Nanobody substitutions against a bacterial protein-L-isoaspartate O-methyltransferase

Target sequence: MTGEGGRRPDPLERADDVAQAMRDLDRRAFLPPDQRPHAHEDRPLPLGHGLTCSQPSTVATMLRRLHVPVGARVLDVGSGSGWTTALLARLVGPRGEVLGLELDPGLAQWGAGNLAATRQPWARIEPATPGVLGREVPGGWSRVLVSAAAPRLPDALLRQVADGGRVVLPVRTTLWVVERRGETFVHRRLGSYAFVPLR

Starting nanobody: QVQLQESGGGLVQPGGSLRLSCTASESISSFYSVGWYRQISGKERELVARITIKLGKIDYSDSVKGRFTITRDNTKNTVYLQMNSLKRGDTAVYYCNAIRDDGEIIIDIWGQGTQVTVSS

A model of the two together, with the target as the first chain:
Amino acid sequence: MTGEGGRRPDPLERADDVAQAMRDLDRRAFLPPDQRPHAHEDRPLPLGHGLTCSQPSTVATMLRRLHVPVGARVLDVGSGSGWTTALLARLVGPRGEVLGLELDPGLAQWGAGNLAATRQPWARIEPATPGVLGREVPGGWSRVLVSAAAPRLPDALLRQVADGGRVVLPVRTTLWVVERRGETFVHRRLGSYAFVPLR
Amino acid sequence: QVQLQESGGGLVQPGGSLRLSCTASESISSFYSVGWYRQISGKERELVARITIKLGKIDYSDSVKGRFTITRDNTKNTVYLQMNSLKRGDTAVYYCNAIRDDGEIIIDIWGQGTQVTVSS
């Protein structure tokens, strides 16, 4: 048994870490003042302009199924208020990297401020480039979270995923997990969920 | 793990013909669909031709209808794309693709691609 120096987090142990991250980084801090009294409610909450802060049980499901490793390089598409970006930052830890992308520039700026308050400098939020889904990086992303519904499985984004990497994304009303295994992509349906459309 | 291996690409003059082959490492009768996509330089992959296995349904993109023919040989686990009347606009990397769909799990499998160049 040679696991002492090479012990990796068990995926089930990462599920416990999701619950802890969500306790440490309560949704309340990522909501506009008029929505904060509703932070405990298990539903999407409005951020304005047709945008929402995601339902906590949905976020928990997505993060658990994403299997975020410590030290991973993670892309958060549709970062919104910055809540999921902050949660991902907690899961990867200071040796990891998180990039949140948000198409609405005002929301991106506001989310970046919310994220900064968590003092996790290995995570950042930037405005997304219109017409470009994701961000190409050398070697690809180990994990990708998408928080807005795509009209179909987005091939271009899936190809930004590193070999052995994993994506959790909604397509219309269905939540999917996609794993990349070389040139093979394995897609699993997780159930029906409500998301704002991915633009 | 299912693997797809393409062959038959190459350089051909306009109006010429090529036949692409895609051999699967397991029975193609177990797939939901199998077919061909292509990537023209600077563009995303686009469907060329596809067989939906259980239905026997064949779909072609409009740009290749009447010129390309997809067929299969189940005994060799192979799908063919006969490309006739080739045009310079057909220059692309051609990829074999297979889908296995168990209802809950969809496995999307790609080959490495084979280059087709139509040039005089």

The site centres on the target's strand from Thr184 to Arg189, with loop residue Glu183, Trp176 on another strand and Arg159 in a helix. The nanobody's CDR3 runs along this strand, pairing backbones through Glu104, Ile106 and Asp108, and framework Trp110 continues the pairing. Numbering is sequential along each chain, not an antibody scheme. All structures and outcomes here are computed, and none is measured. Each candidate is made from, and compared with, the current lead, initially the starting nanobody.

The first candidate, I106L, is predicted to impair binding. Ile106 rests against the target's Trp176 and His187 and pairs with the His187 backbone, whereas the leucine version cannot be placed reliably. Both residues are hydrophobic, so isoleucine's shape or preference for strands may be what matters.

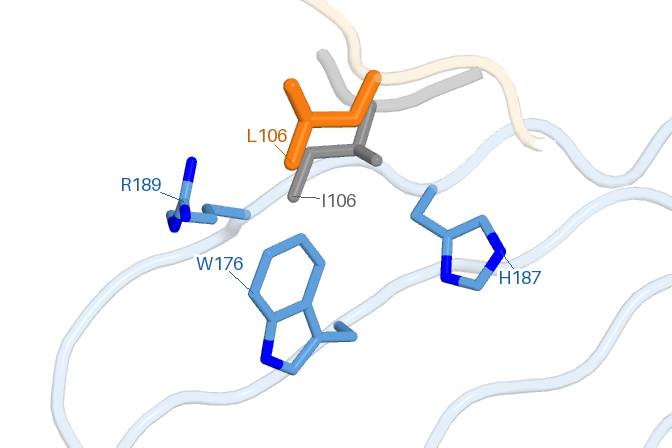
I106L overlaid on the earlier pose near target Trp176, His187 and Arg189, with the old side chain gray, the new one orange and target residues blue. Here and below, any dashes link polar atoms that lie close in one sampled model; the text follows the consensus of the predictions, so the two can differ.

With E104T and I105G together, predicted affinity decreases. Glu104 pairs with the backbone of target Arg189 and Ile105 lies against Arg188, but the candidate's position is uncertain. Glycine could cost both packing and strand rigidity, though the substitutions cannot be judged separately.

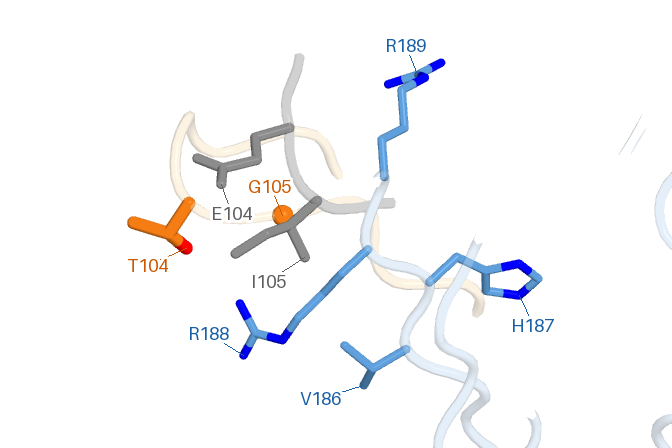
E104T and I105G overlaid on the earlier pose, beside target Val186 through Arg189.

D108S is predicted to improve binding greatly and becomes the current lead. Serine keeps the backbone hydrogen bond to target Phe185 while giving up aspartate's packing on that residue, and the nanobody's Ile106 gains a further hydrogen bond to His187. Removing a charge beside an aromatic ring may let the strands settle together more easily.

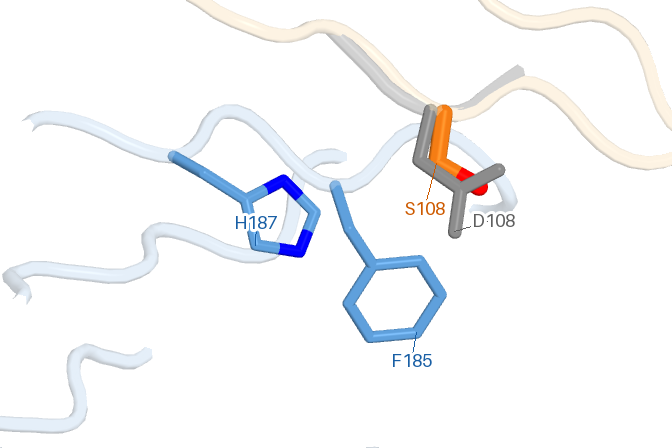
D108S with target Phe185 and His187.

G103P is expected to give a much weaker binder. The backbone of Gly103 hydrogen-bonds to target Arg189, and with proline no dependable pose emerges. Proline restricts the backbone and lacks an amide hydrogen, either of which could disturb this end of CDR3.

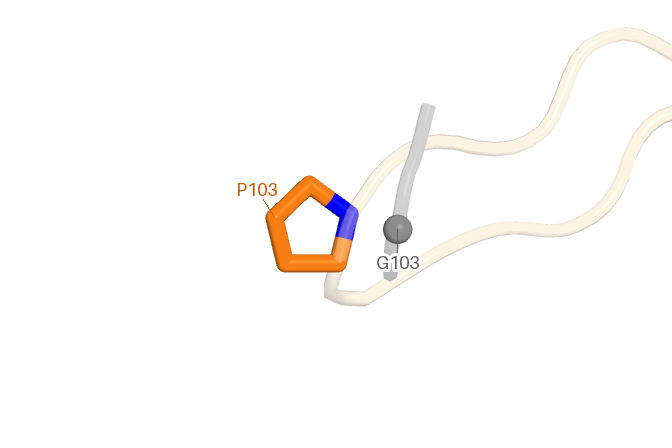
G103P, with no target residue near enough to draw.

For G103F, predicted affinity decreases. The backbone hydrogen bond to target Arg189 survives and the ring finds nothing to pack against. The contacts do not explain the loss, but the loop may need glycine's conformational freedom.

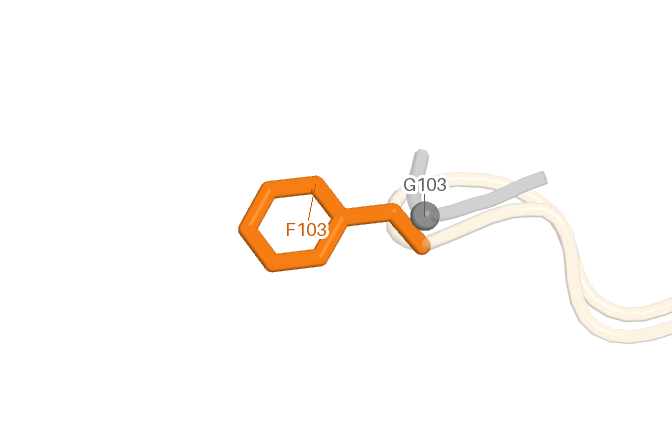
G103F, with no target residue within drawing range.

Combining G103Q and I106Y is predicted to be severely damaging. The lead's contacts from Gly103 to target Arg189, and from Ile106 to Trp176 and His187, give way to an uncertain pose. Both positions have already been sensitive to single substitutions, so either could be responsible.

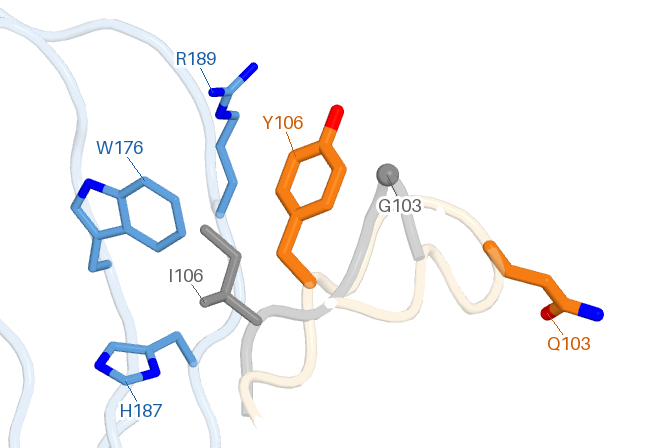
G103Q and I106Y, with target Trp176, His187 and Arg189.

I105F is expected to make a weaker binder. Phenylalanine retains isoleucine's contact with target Arg188 and also reaches Val186. The wider contact evidently brings no net benefit, perhaps because a rigid ring fits this surface less well than an aliphatic chain.

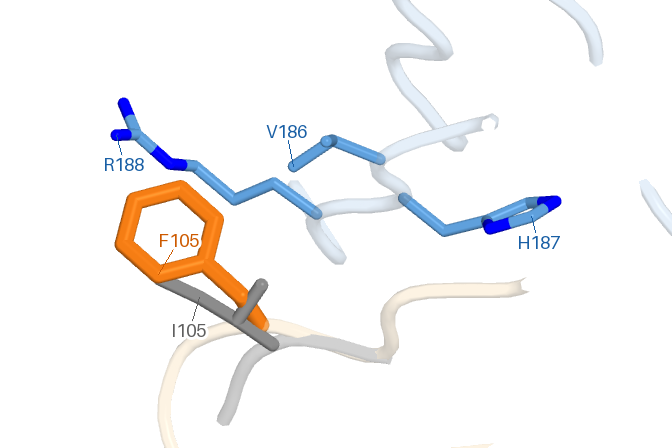
I105F beside target Val186, His187 and Arg188.

Predicted affinity decreases sharply when I105W is paired with S108T. In the lead, Ile105 touches target Arg188 and Ser108 pairs with Phe185; this candidate has no trustworthy placement. A poor fit for tryptophan would agree with the phenylalanine result, but threonine's extra methyl may also contribute.

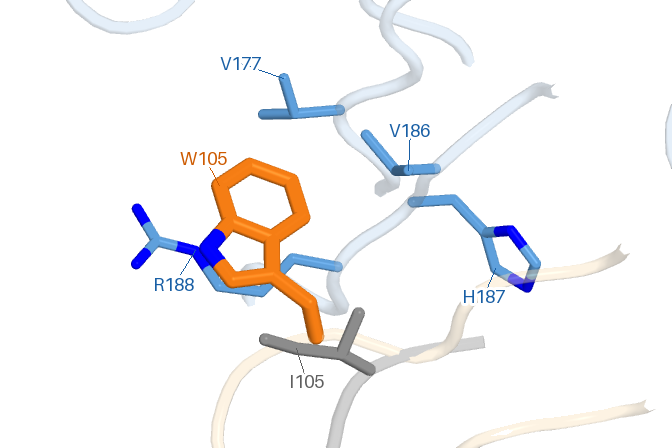
I105W among target Val177, Val186, His187 and Arg188.

E104D is predicted to be tolerated, with no clear gain, and is not kept. In the current lead, Glu104 only grazes target His187, Arg188 and Arg189, while aspartate restores the backbone pairing with Arg189. The charge is unchanged, and that hydrogen bond apparently adds little by itself.

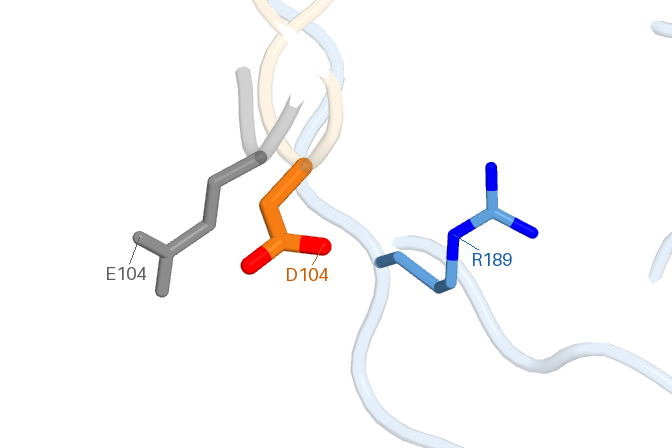
E104D next to target Arg189.

I105L with I109A leaves predicted affinity about the same, so the lead stands. Leucine lies against target Val186 as well as Arg188, and position 109 merely brushes Glu183 and Thr184 with either side chain. Unless the effects cancel, position 105 accepts another aliphatic residue and position 109 needs little bulk.

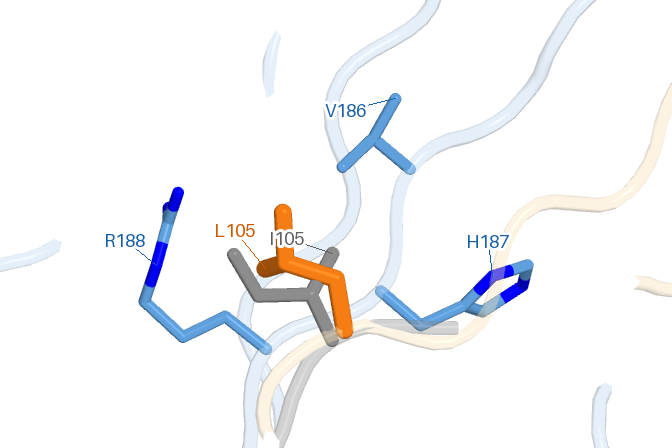
I105L with target Val186, His187 and Arg188.

I107D is predicted to impair binding severely. Ile107 sits on target Val186, and the aspartate version has no well-defined pose. Putting a carboxylate against valine probably sacrifices hydrophobic packing and strips water from a charge without giving it a partner.

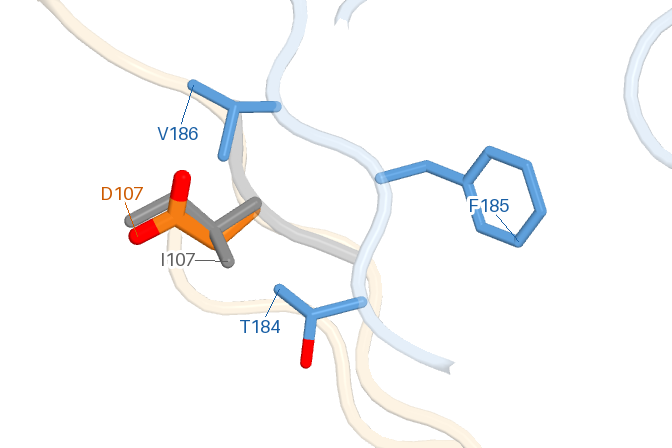
I107D overlaid on the earlier pose, near target Thr184, Phe185 and Val186.

The pair I107Y and S108L is predicted to be damaging. Tyrosine keeps the contact with target Val186 and adds Thr184, leucine keeps the Phe185 backbone bond and adds packing on His187, and the nanobody's Ile109 now meets Thr184. The added contacts do not explain the decline, and neither substitution can be singled out.

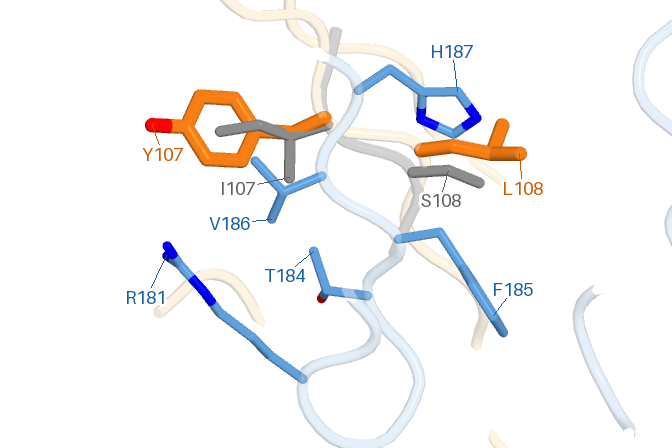
I107Y and S108L, with target Arg181 and Thr184 through His187.

A candidate carrying I105Q and I106F is expected to be a far weaker binder. The original isoleucines cover target Arg188, Trp176 and His187, and without them the nanobody cannot be confidently positioned. Polarity at 105, an aromatic ring at 106, or both may upset the fit.

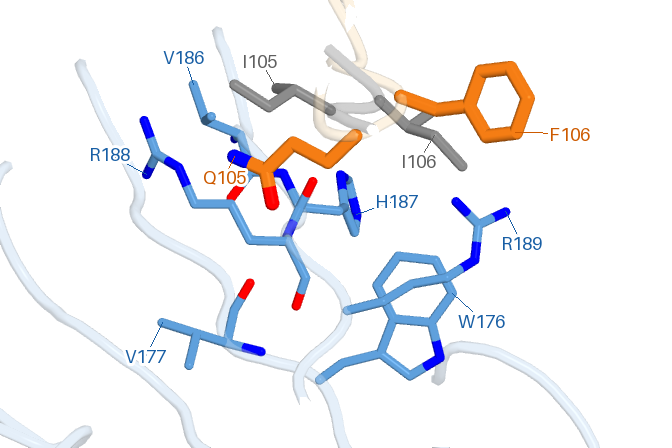
I105Q and I106F overlaid on the earlier pose, with target Trp176, Val177 and Val186 through Arg189.

Y32N in CDR1 and L55S in CDR2 are together predicted to be advantageous, and this candidate becomes the current lead. Neither position touches the target consistently, before or after, so contacts offer no explanation. Smaller polar residues might affect the nanobody's own loops, but the gain cannot be assigned to either one.

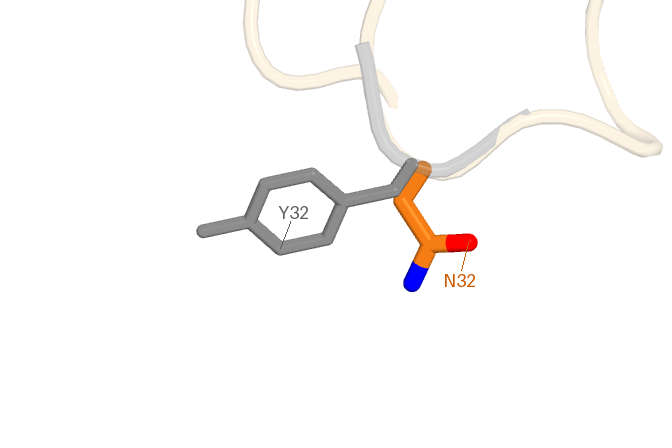
Y32N, with no target residue close enough to show.

With S108G, predicted affinity decreases steeply. Glycine makes the same backbone hydrogen bond to target Phe185 as serine, so that bond alone is not enough. Serine's advantage over both aspartate and glycine suggests that a small, uncharged side chain steadies the strand here.

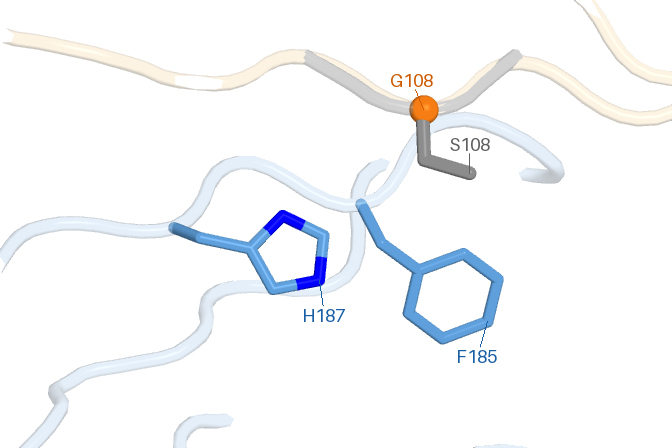
S108G beside target Phe185 and His187.

T52E is predicted to be neutral and is not carried forward. Neither threonine nor glutamate at this CDR2 position makes a lasting target contact, so the new charge presumably has no partner there.

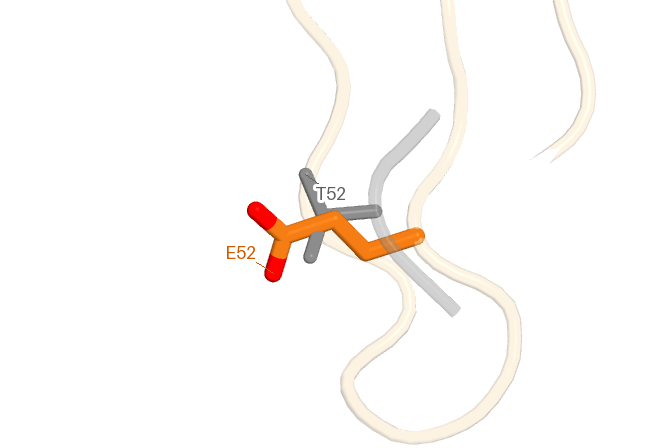
T52E, with no target residue in range.

The best design overall carries Y32N, L55S and D108S. It is expected to be a much stronger binder than the starting nanobody, although its modelled interface is only moderately confident.

Final nanobody: QVQLQESGGGLVQPGGSLRLSCTASESISSFNSVGWYRQISGKERELVARITIKSGKIDYSDSVKGRFTITRDNTKNTVYLQMNSLKRGDTAVYYCNAIRDDGEIIISIWGQGTQVTVSS

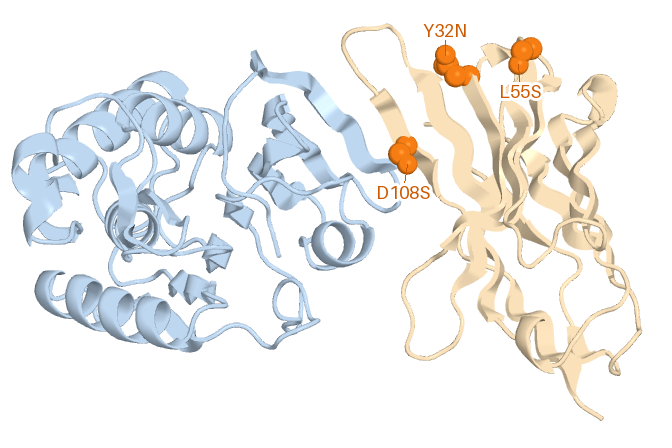
The final complex, with the target pale blue, the nanobody pale orange and the side chains that differ from the start as orange spheres.

Against this target, the predictions favor a CDR3 that pairs with the exposed strand, joining the backbones of nanobody Ile106, Ser108 and Trp110 to target His187, Phe185 and Glu183. They favor isoleucine at 106 against Trp176 and His187, an aliphatic residue at 105 against Arg188, isoleucine at 107 near Val186, small uncharged serine at 108, and glycine at 103. The framework adds untested contacts, with Trp110 on target Phe185, Glu44 on Ala156, and Arg45 on Arg159 despite their like charges. Asn32 and Ser55 are favored as a pair, while positions 52, 104 and 109 accept the limited changes described above.

The predictions argue against aspartate at 107 or 108, glycine at 108, aromatic rings at 105, and replacing Gly103 or Ile106. Bulkier side chains that touch more of the target bring no predicted gain in these candidates.